# Substitutions in a nanobody against a BLUF domain-containing protein

The target is a BLUF domain-containing protein from an Acetobacteraceae bacterium.

Target sequence: MSAALRRLCYFSQSLIEGSAEAKAQEIERLLAVARRVNAEMSVTGMLMTSEDCFAQILEGTPEAVGEIYGRIRQDGRHAGVTLLRDDPVADRAFAGWAMRSVHSLSWPQLAAMRPQPLYERLNALATEPAAPQ

Starting nanobody, numbered sequentially along the chain: DVQLVESGGGLVQAGGSLGLSCAASGTISNVMFMGWYRQAPGKQREMVATSARNGRLEYADSAKGRFTISRDNAKNTVYLQMNSLKPEDTAVYYCNYIILRPGNDLEFYWGQGTQVTVSS

Structure prediction before any mutation:
């Protein structure tokens, strides 16, 4: 089969609750697993997080992206997983897999947007050069 | 199984104020967000203000400092106080409840909308 690349974008409503410390701990547990698994499967991309939202772009082989997205859809730490794009691509846009806090992400605002403008906004945020926060 | 009824819309002069309310009835459980959205003719619906289950409030940039969302959980009612109204606030305002269902699915419930018209 082809070694073609797949790029997938989704967003979801975070169900992570609790004190700031408890939420930070849960995010760290998520990141520890995600970094290891994505590296093992050669999946690159960007996870963007806020108080109430996850948004992510994933890249890799069709099989690897499918496996990772399948696990994501079953994860109990979020709800309303909404697929925005899922396309074959020629080249990776991301060198590795990373996480970024984007405090301006608001799940209720994103859920009101039409898919194409929403994808364009998330893609811009994911590929934006990091700024000090 | 959830019905939302808005009230409080109308015509107001620029600089004026209006208060909207939204009463929810039916089988109300696992409400993740209560909020207000608006849609002007020819535009996409946009979030105005939301109140999350954990008490967090969020406002669109255009509403910040002028609008205040509040809720009365005992009455399953959410409110929007709108001050310093501008003609660009003219829209149909919709109440919205977002409910978590089994399987981590989210369902949106919408009111019928209430017209707010701000004249110059």
């Amino acid at each position: 089969m082809s070694a073609a690349l797949r790029r997938l974008c989704y967003f979801s409503q975070s169900l992570i609750e609790g004190s700031a410390e408890a939420k930070a701990q849960e995010i760290e547990r998520l990141l520890a697993v995600a970094r290891r698994v994505n590296a093992e499967m050669s999946v690159t991309g960007m996870l963007m997080t806020s108080e109430d939202c996850f948004a992510q772009i994933l890249e890799g082989t069709p099989e690897a992206v499918g496996e990772i997205y399948g696990r994501i859809r079953q994860d109990g730490r979020h709800a309303g997983v909404t697929l925005l794009r899922d396309d074959p691509v020629a080249d990776r846009a991301f060198a590795g897999w990373a996480m970024r806090s984007v405090h301006s992400l608001s799940w209720p605002q994103l859920a009101a947007m039409r898919p194409q403008p929403l994808y364009e906004r998330l893609n811009a945020l994911a590929t934006e050069p990091a700024a000090p926060q | 199984d959830v019905q939302l009824v808005e009230s409080g819309g109308g015509l107001v002069q620029a600089g004026g104020s209006l208060g909207l309310s939204c009463a929810a009835s039916g089988t109300i459980s696992n409400v993740m967000f209560m909020g207000w959205y608006r849609q002007a003719p020819g535009k996409q619906r946009e979030m105005v203000a939301t109140s999350a289950r954990n008490g967090r409030l969020e406002y669109a940039d255009s509403a910040k400092g002028r609008f205040t969302i509040s809720r009365d959980n005992a009455k399953n009612t959410v409110y929007l106080q709108m001050n310093s109204l501008k003609p660009e606030d003219t829209a149909v305002y919709y109440c919205n409840y977002i409910i978590l269902r089994p399987g981590n699915d989210l369902e949106f419930y919408w009111g019928q909308g209430t017209q707010v018209t701000v004249s110059s």

All structures here are models, and the effects on binding are estimates from them that no experiment has tested.

Trial 1. Changing T to R at position 50, in CDR2, is predicted to strongly destabilize the complex. The binder's T50 rests against target P108, while the variant has no reliable binding pose. A long, charged side chain probably fits poorly against this proline. The starting design is kept.

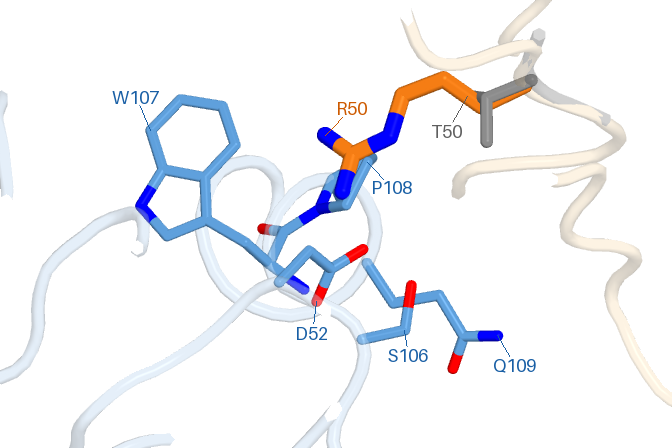
T to R at position 50, overlaid on the earlier pose near target W107, P108 and Q109, with the old side chain gray, the new one orange and target residues blue. The close-ups each come from a single predicted structure, whose polar contacts are dashed; the description keeps to bonds found in a majority of the models.

Trial 2. Three substitutions, F to R at position 33 (CDR1), E to Y at 58 (CDR2) and E to K at 107 (CDR3), are predicted to destabilize the complex severely. Binder F33 lies against target Q13, D52, W107 and P108, binder E58 hydrogen-bonds to target S106, and binder E107 has no consistent contact. The variant cannot be placed with confidence. Losing the aromatic ring is a plausible cause, though the three effects cannot be separated.

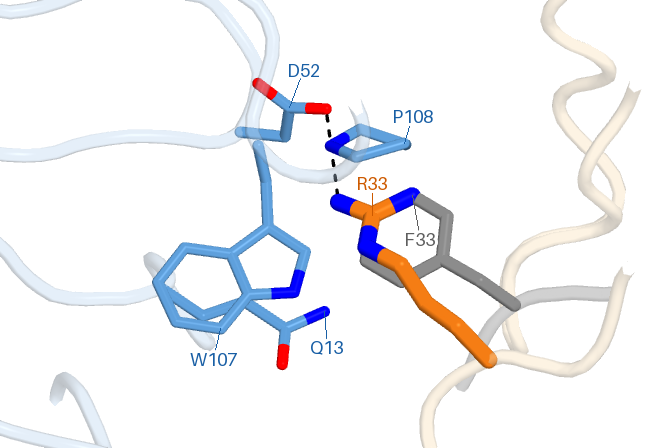
F to R at position 33, with target Q13, D52, W107 and P108.

Trial 3. With R to K at position 56 (CDR2), I to L at 98 and L to Q at 106 (both CDR3), the complex is predicted to be much less stable. Beforehand, binder R56 touches target E51, binder I98 meets target W107, and binder L106 covers target A79, G80 and W107. No dependable pose remains. A polar amide may suit that largely nonpolar patch poorly.

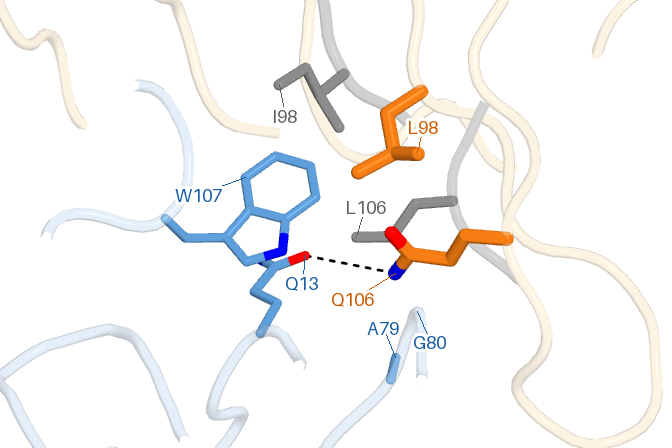
L to Q at position 106 and I to L at 98, with target Q13, A79, G80 and W107.

Trial 4. A single substitution, I to T at position 98, is predicted to stabilize the complex. Where isoleucine packs against target W107, threonine only grazes W107 and Q13, and binder F108 loses its contact with target A111. Lighter contact does not by itself explain a gain, but the smaller side chain may leave the tryptophan more room. This becomes the best design so far.

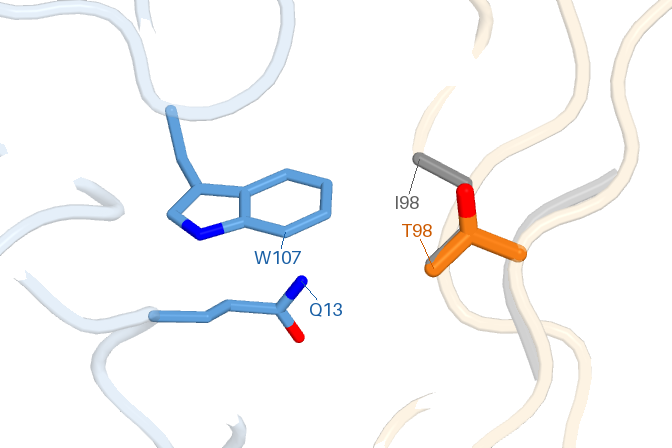
I to T at position 98, with target Q13 and W107.

Trial 5. Substituting Y to W at position 59 (CDR2) and L to G at 100 (CDR3) is predicted to destabilize the complex greatly. Binder Y59 has no lasting target contact, whereas binder L100 leans on target L15. The variant yields no trustworthy pose. Glycine removes that hydrophobic pairing and may loosen the loop, although the tryptophan could also contribute.

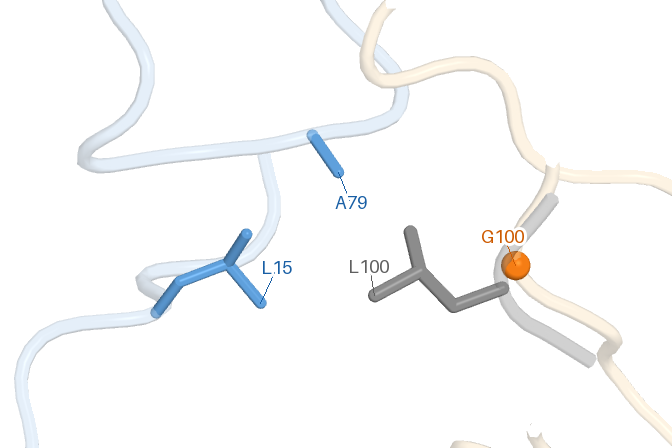
L to G at position 100, with target L15 and A79.

Trial 6. The CDR2 substitutions T to I at position 50, R to H at 53 and E to S at 58 are predicted to destabilize the complex. The binder adopts a different pose. Its residue 50 leaves target P108 and brushes T127, while residue 53 trades a salt bridge with target E17 for contact with A95. Residue 58 loses its hydrogen bonds to target S106 and Q109. Together, the original residues probably help set the binder's orientation.

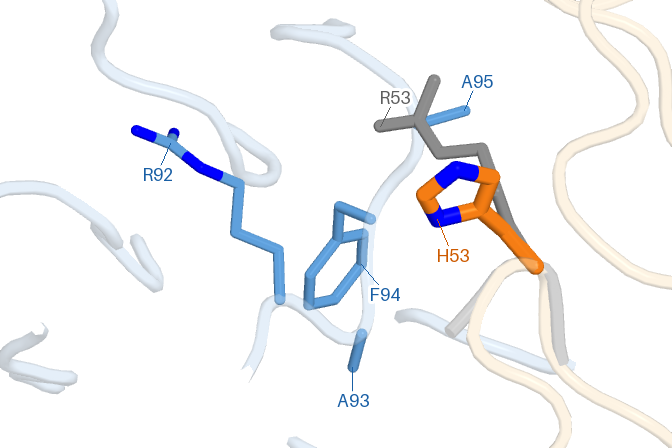
R to H at position 53, with the old binder overlaid on the new pose near target R92, A93, F94 and A95.

Trial 7. Combining R to K at position 56, L to F at 106 and F to Q at 108 (CDR3) is predicted to stabilize the complex. Binder K56 keeps the arginine's salt bridge to target D52, and binder Q108 still lies against target W107. Binder F106 meets the same target residues as the leucine, Q13, A79, G80 and W107, and its flat ring may cover them better. The gain belongs to the set, and comes despite losses that include binder Y37's hydrogen bond to the backbone of target P108. All three substitutions are carried forward.

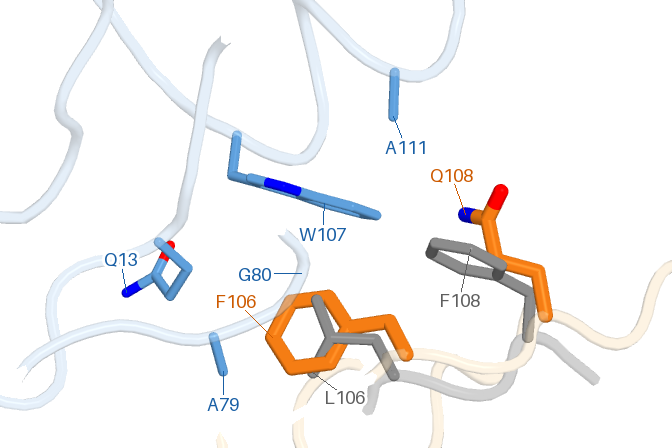
L to F at position 106 and F to Q at 108, with target Q13, A79, G80, W107 and A111.

Trial 8. For A to L at position 52 (CDR2) with F to V at 106, the prediction is a strongly destabilized complex. Binder V106 retains target A79 and G80 but no longer reaches Q13 or W107. Binder L52 makes a new contact with target D52, which loses its salt bridge to binder K56 and now has binder E58 nearby. Both the reduced coverage and the less favorable setting for the aspartate could contribute.

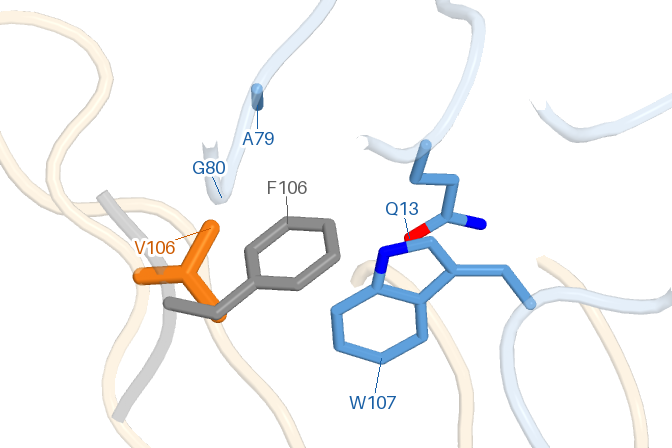
F to V at position 106, with target Q13, A79, G80 and W107.

Trial 9. Changing F to Q at position 33, T to M at 98 and F to M at 106 is predicted to destabilize the complex sharply. All three original binder residues touch target W107, and the variant has no credible pose. Replacing two rigid rings and a compact threonine with flexible chains probably disrupts the fit around that tryptophan.

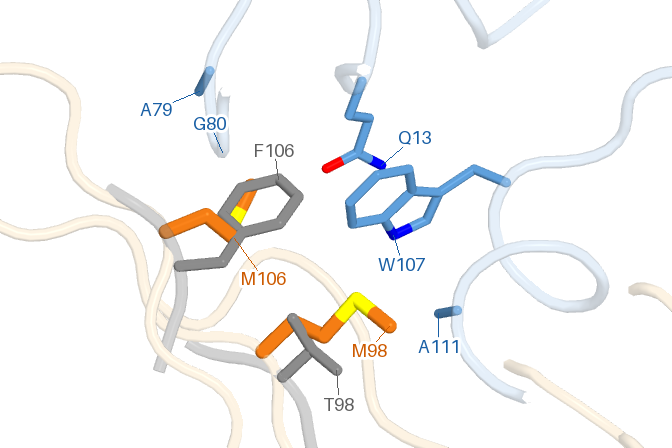
F to M at position 106 and T to M at 98, with target Q13, A79, G80, W107 and A111.

Trial 10. Together, M to I at position 32 (CDR1), F to Y at 33 and F to N at 106 are predicted to leave the complex far less stable. Binder residue 32 shifts from target L15 to Q13. Binder Y33 keeps the ring's contacts and adds a hydrogen bond to target D52, while binder N106 hydrogen-bonds to target Q13 but loses A79. The binder's K56 salt bridge and its N104 hydrogen bond to the backbone of target H78 both disappear. The new polar contacts apparently do not repay these losses.

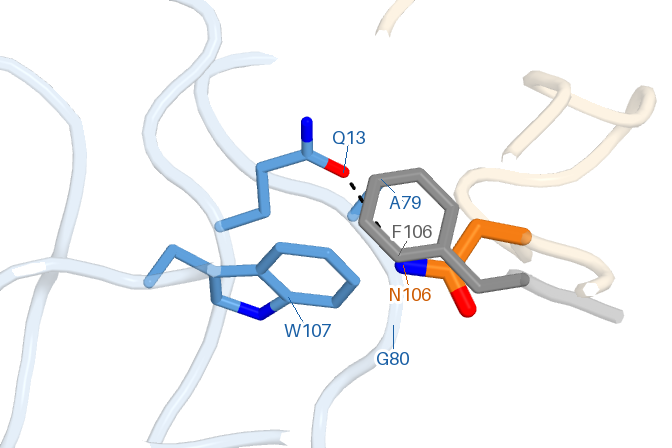
F to N at position 106, with target Q13, A79, G80 and W107.

Trial 11. On its own, F to R at position 33 is predicted to strongly destabilize the complex. Phenylalanine sits against target Q13, W107 and P108, and with arginine no convincing pose emerges. This substitution is therefore enough to do the damage, probably because it brings a charge to a largely nonpolar surface.

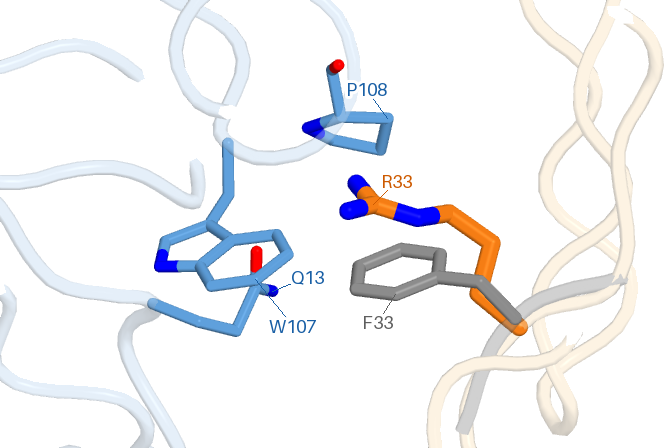
F to R at position 33, overlaid on the earlier pose near target Q13, W107 and P108.

Trial 12. Two CDR3 substitutions, I to L at position 99 and D to I at 105, are predicted to stabilize the complex. Binder D105 only skims target G80, and neither I105 nor either residue at 99 touches the target consistently. The contacts thus leave the gain unexplained, though loop shape or the removal of a negative charge may matter. This variant is now the best design so far.

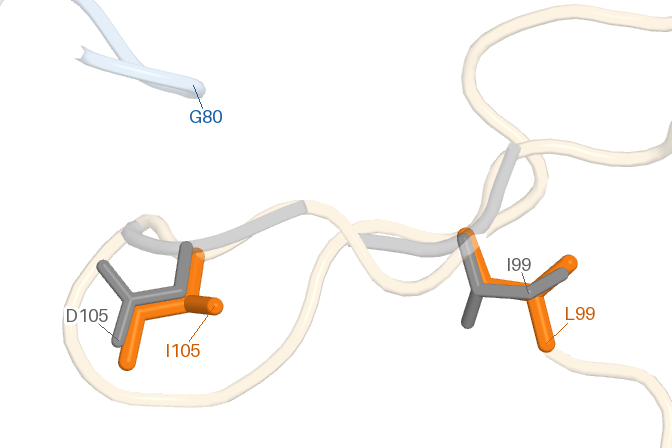
D to I at position 105 and I to L at 99, with target G80.

Trial 13. Pairing T to I at position 50 with F to Y at 106 is predicted to destabilize the complex substantially. Binder I50 still meets target P108, and binder Y106 keeps all the ring's partners while adding a hydrogen bond to target Q13. However, binder M32 loses target L15, and binder E58 approaches the like-charged target D52. These shifts hint that one or both larger side chains disturb the fit.

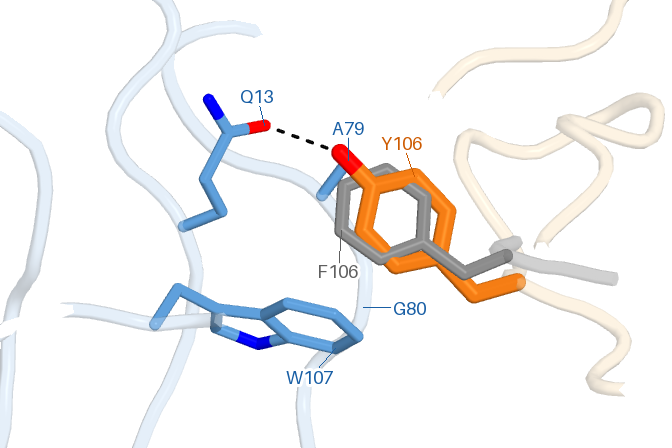
F to Y at position 106, with target Q13, A79, G80 and W107.

Trial 14. The complex is predicted to be destabilized by R to K at position 53, K to R at 56 and F to L at 106. Binder residue 53 loses its faint contact with target L15 and E17. Binder R56 forms a salt bridge only with target D52, where lysine also bridges to E51. Binder L106 touches the same residues as phenylalanine. The result agrees with trial 7 in favoring K56 with F106, without isolating either.

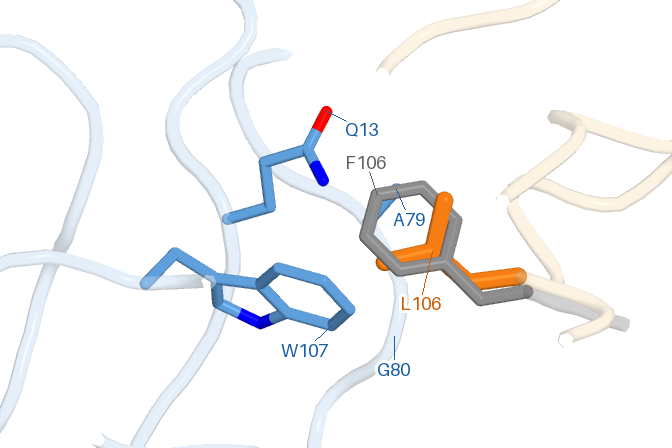
F to L at position 106, with target Q13, A79, G80 and W107.

Trial 15. Substituting F to L at position 33, N to I at 104 (CDR3) and Q to L at 108 is predicted to destabilize the complex severely. Binder N104 hydrogen-bonds to the backbone of target H78, touches A79 and pairs backbone to backbone with G80. Binder F33 and Q108 both contact target W107. No reliable pose survives. Isoleucine lacks a side chain capable of hydrogen bonding and may unsettle the loop pairing, but the other substitutions could share responsibility.

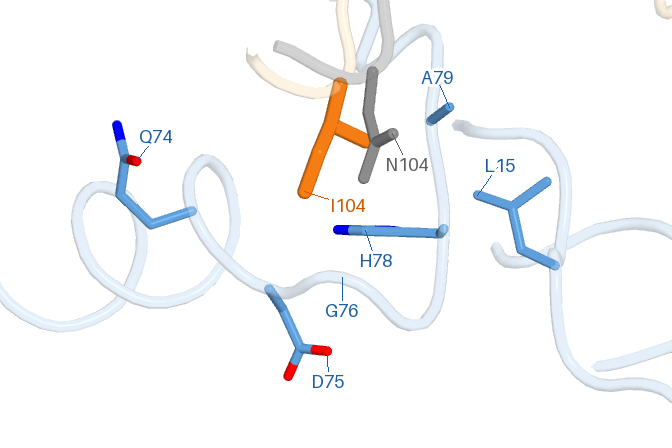
N to I at position 104, with target D75, G76, H78 and A79.

Trial 16. With F to G at position 33 and T to G at 50, the predicted effect is to destabilize the complex. The glycines make only glancing contact with target W107 and P108, respectively. Binder M32 and A52 gain contacts with target Q13, but binder Q44 loses target R114 and binder K56 loses its salt bridge to target D52. The penalty is smaller than with arginine at either position, suggesting that empty space is easier to accommodate than an ill-suited side chain.

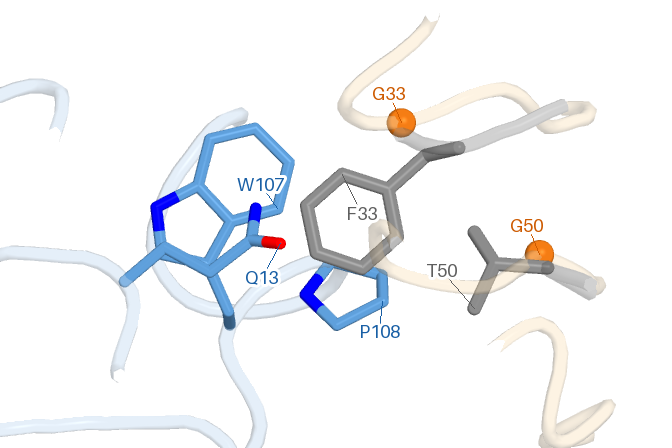
F to G at position 33 and T to G at 50, with target Q13, W107 and P108.

Trial 17. Applied to the best design so far, F to R at position 33 is predicted to destabilize the complex greatly. Binder R33 hydrogen-bonds to target Q13 and stays against P108, but loses W107. Binder Q108 also loses that tryptophan, and binder M32 parts from target L15. One hydrogen bond seems a poor exchange for this packing.

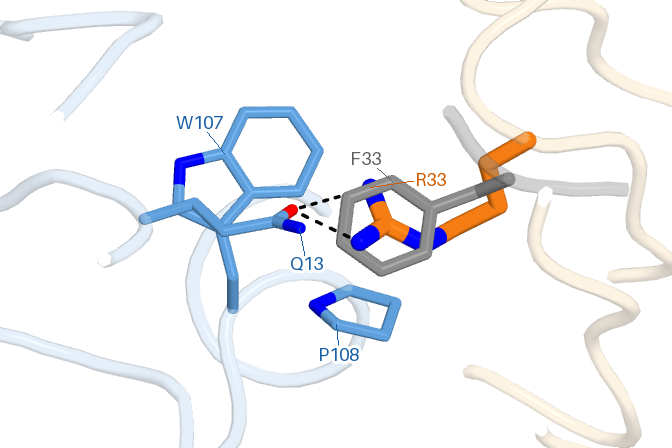
F to R at position 33, with target Q13, W107 and P108.

The best design overall comes from trial 12 and carries K56, T98, L99, I105, F106 and Q108. Its modeled interface is confident, and its complex is predicted to be much more stable than the starting one.

Final sequence: DVQLVESGGGLVQAGGSLGLSCAASGTISNVMFMGWYRQAPGKQREMVATSARNGKLEYADSAKGRFTISRDNAKNTVYLQMNSLKPEDTAVYYCNYTLLRPGNIFEQYWGQGTQVTVSS

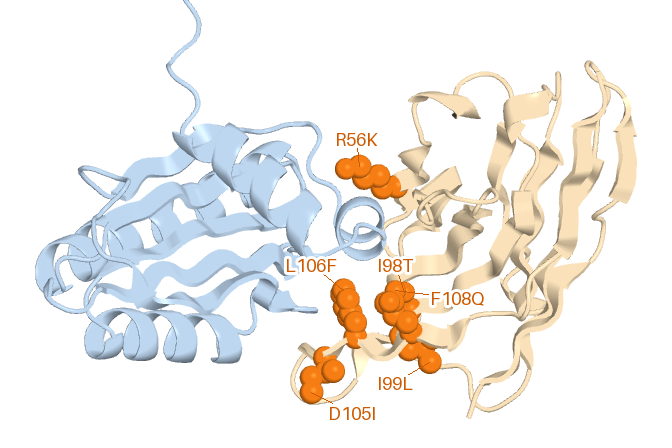
The whole final complex, with the target pale blue, the binder pale orange and side chains that differ from the start as orange spheres.

The predictions favor a binder that surrounds target W107, on a helix, and covers the neighboring Q13, A79, G80 and P108. Phenylalanine is preferred at binder positions 33 and 106. Every variant replacing either one fares worse, although only arginine at 33 is tested alone. Compact threonine is favored at 98 beside W107 and at 50 against P108, and glutamine serves at 108.

Around this center, the models favor retaining binder N104 for hydrogen bonding to the target's H78 to G80 loop, K56 for the acidic target pair E51 and D52, and E58 for target S106. Binder M32 covers target L15, and the framework residues Y37, Q44 and M47 extend the interface to target A112, R114, P108 and Q109. Binder L99 and I105 are favored as a pair without steady target contact.

The predictions argue against arginine at binder positions 33 and 50, and against trading packing for a new hydrogen bond to target Q13. Bringing binder E58 close to target D52 also accompanies several less favorable variants.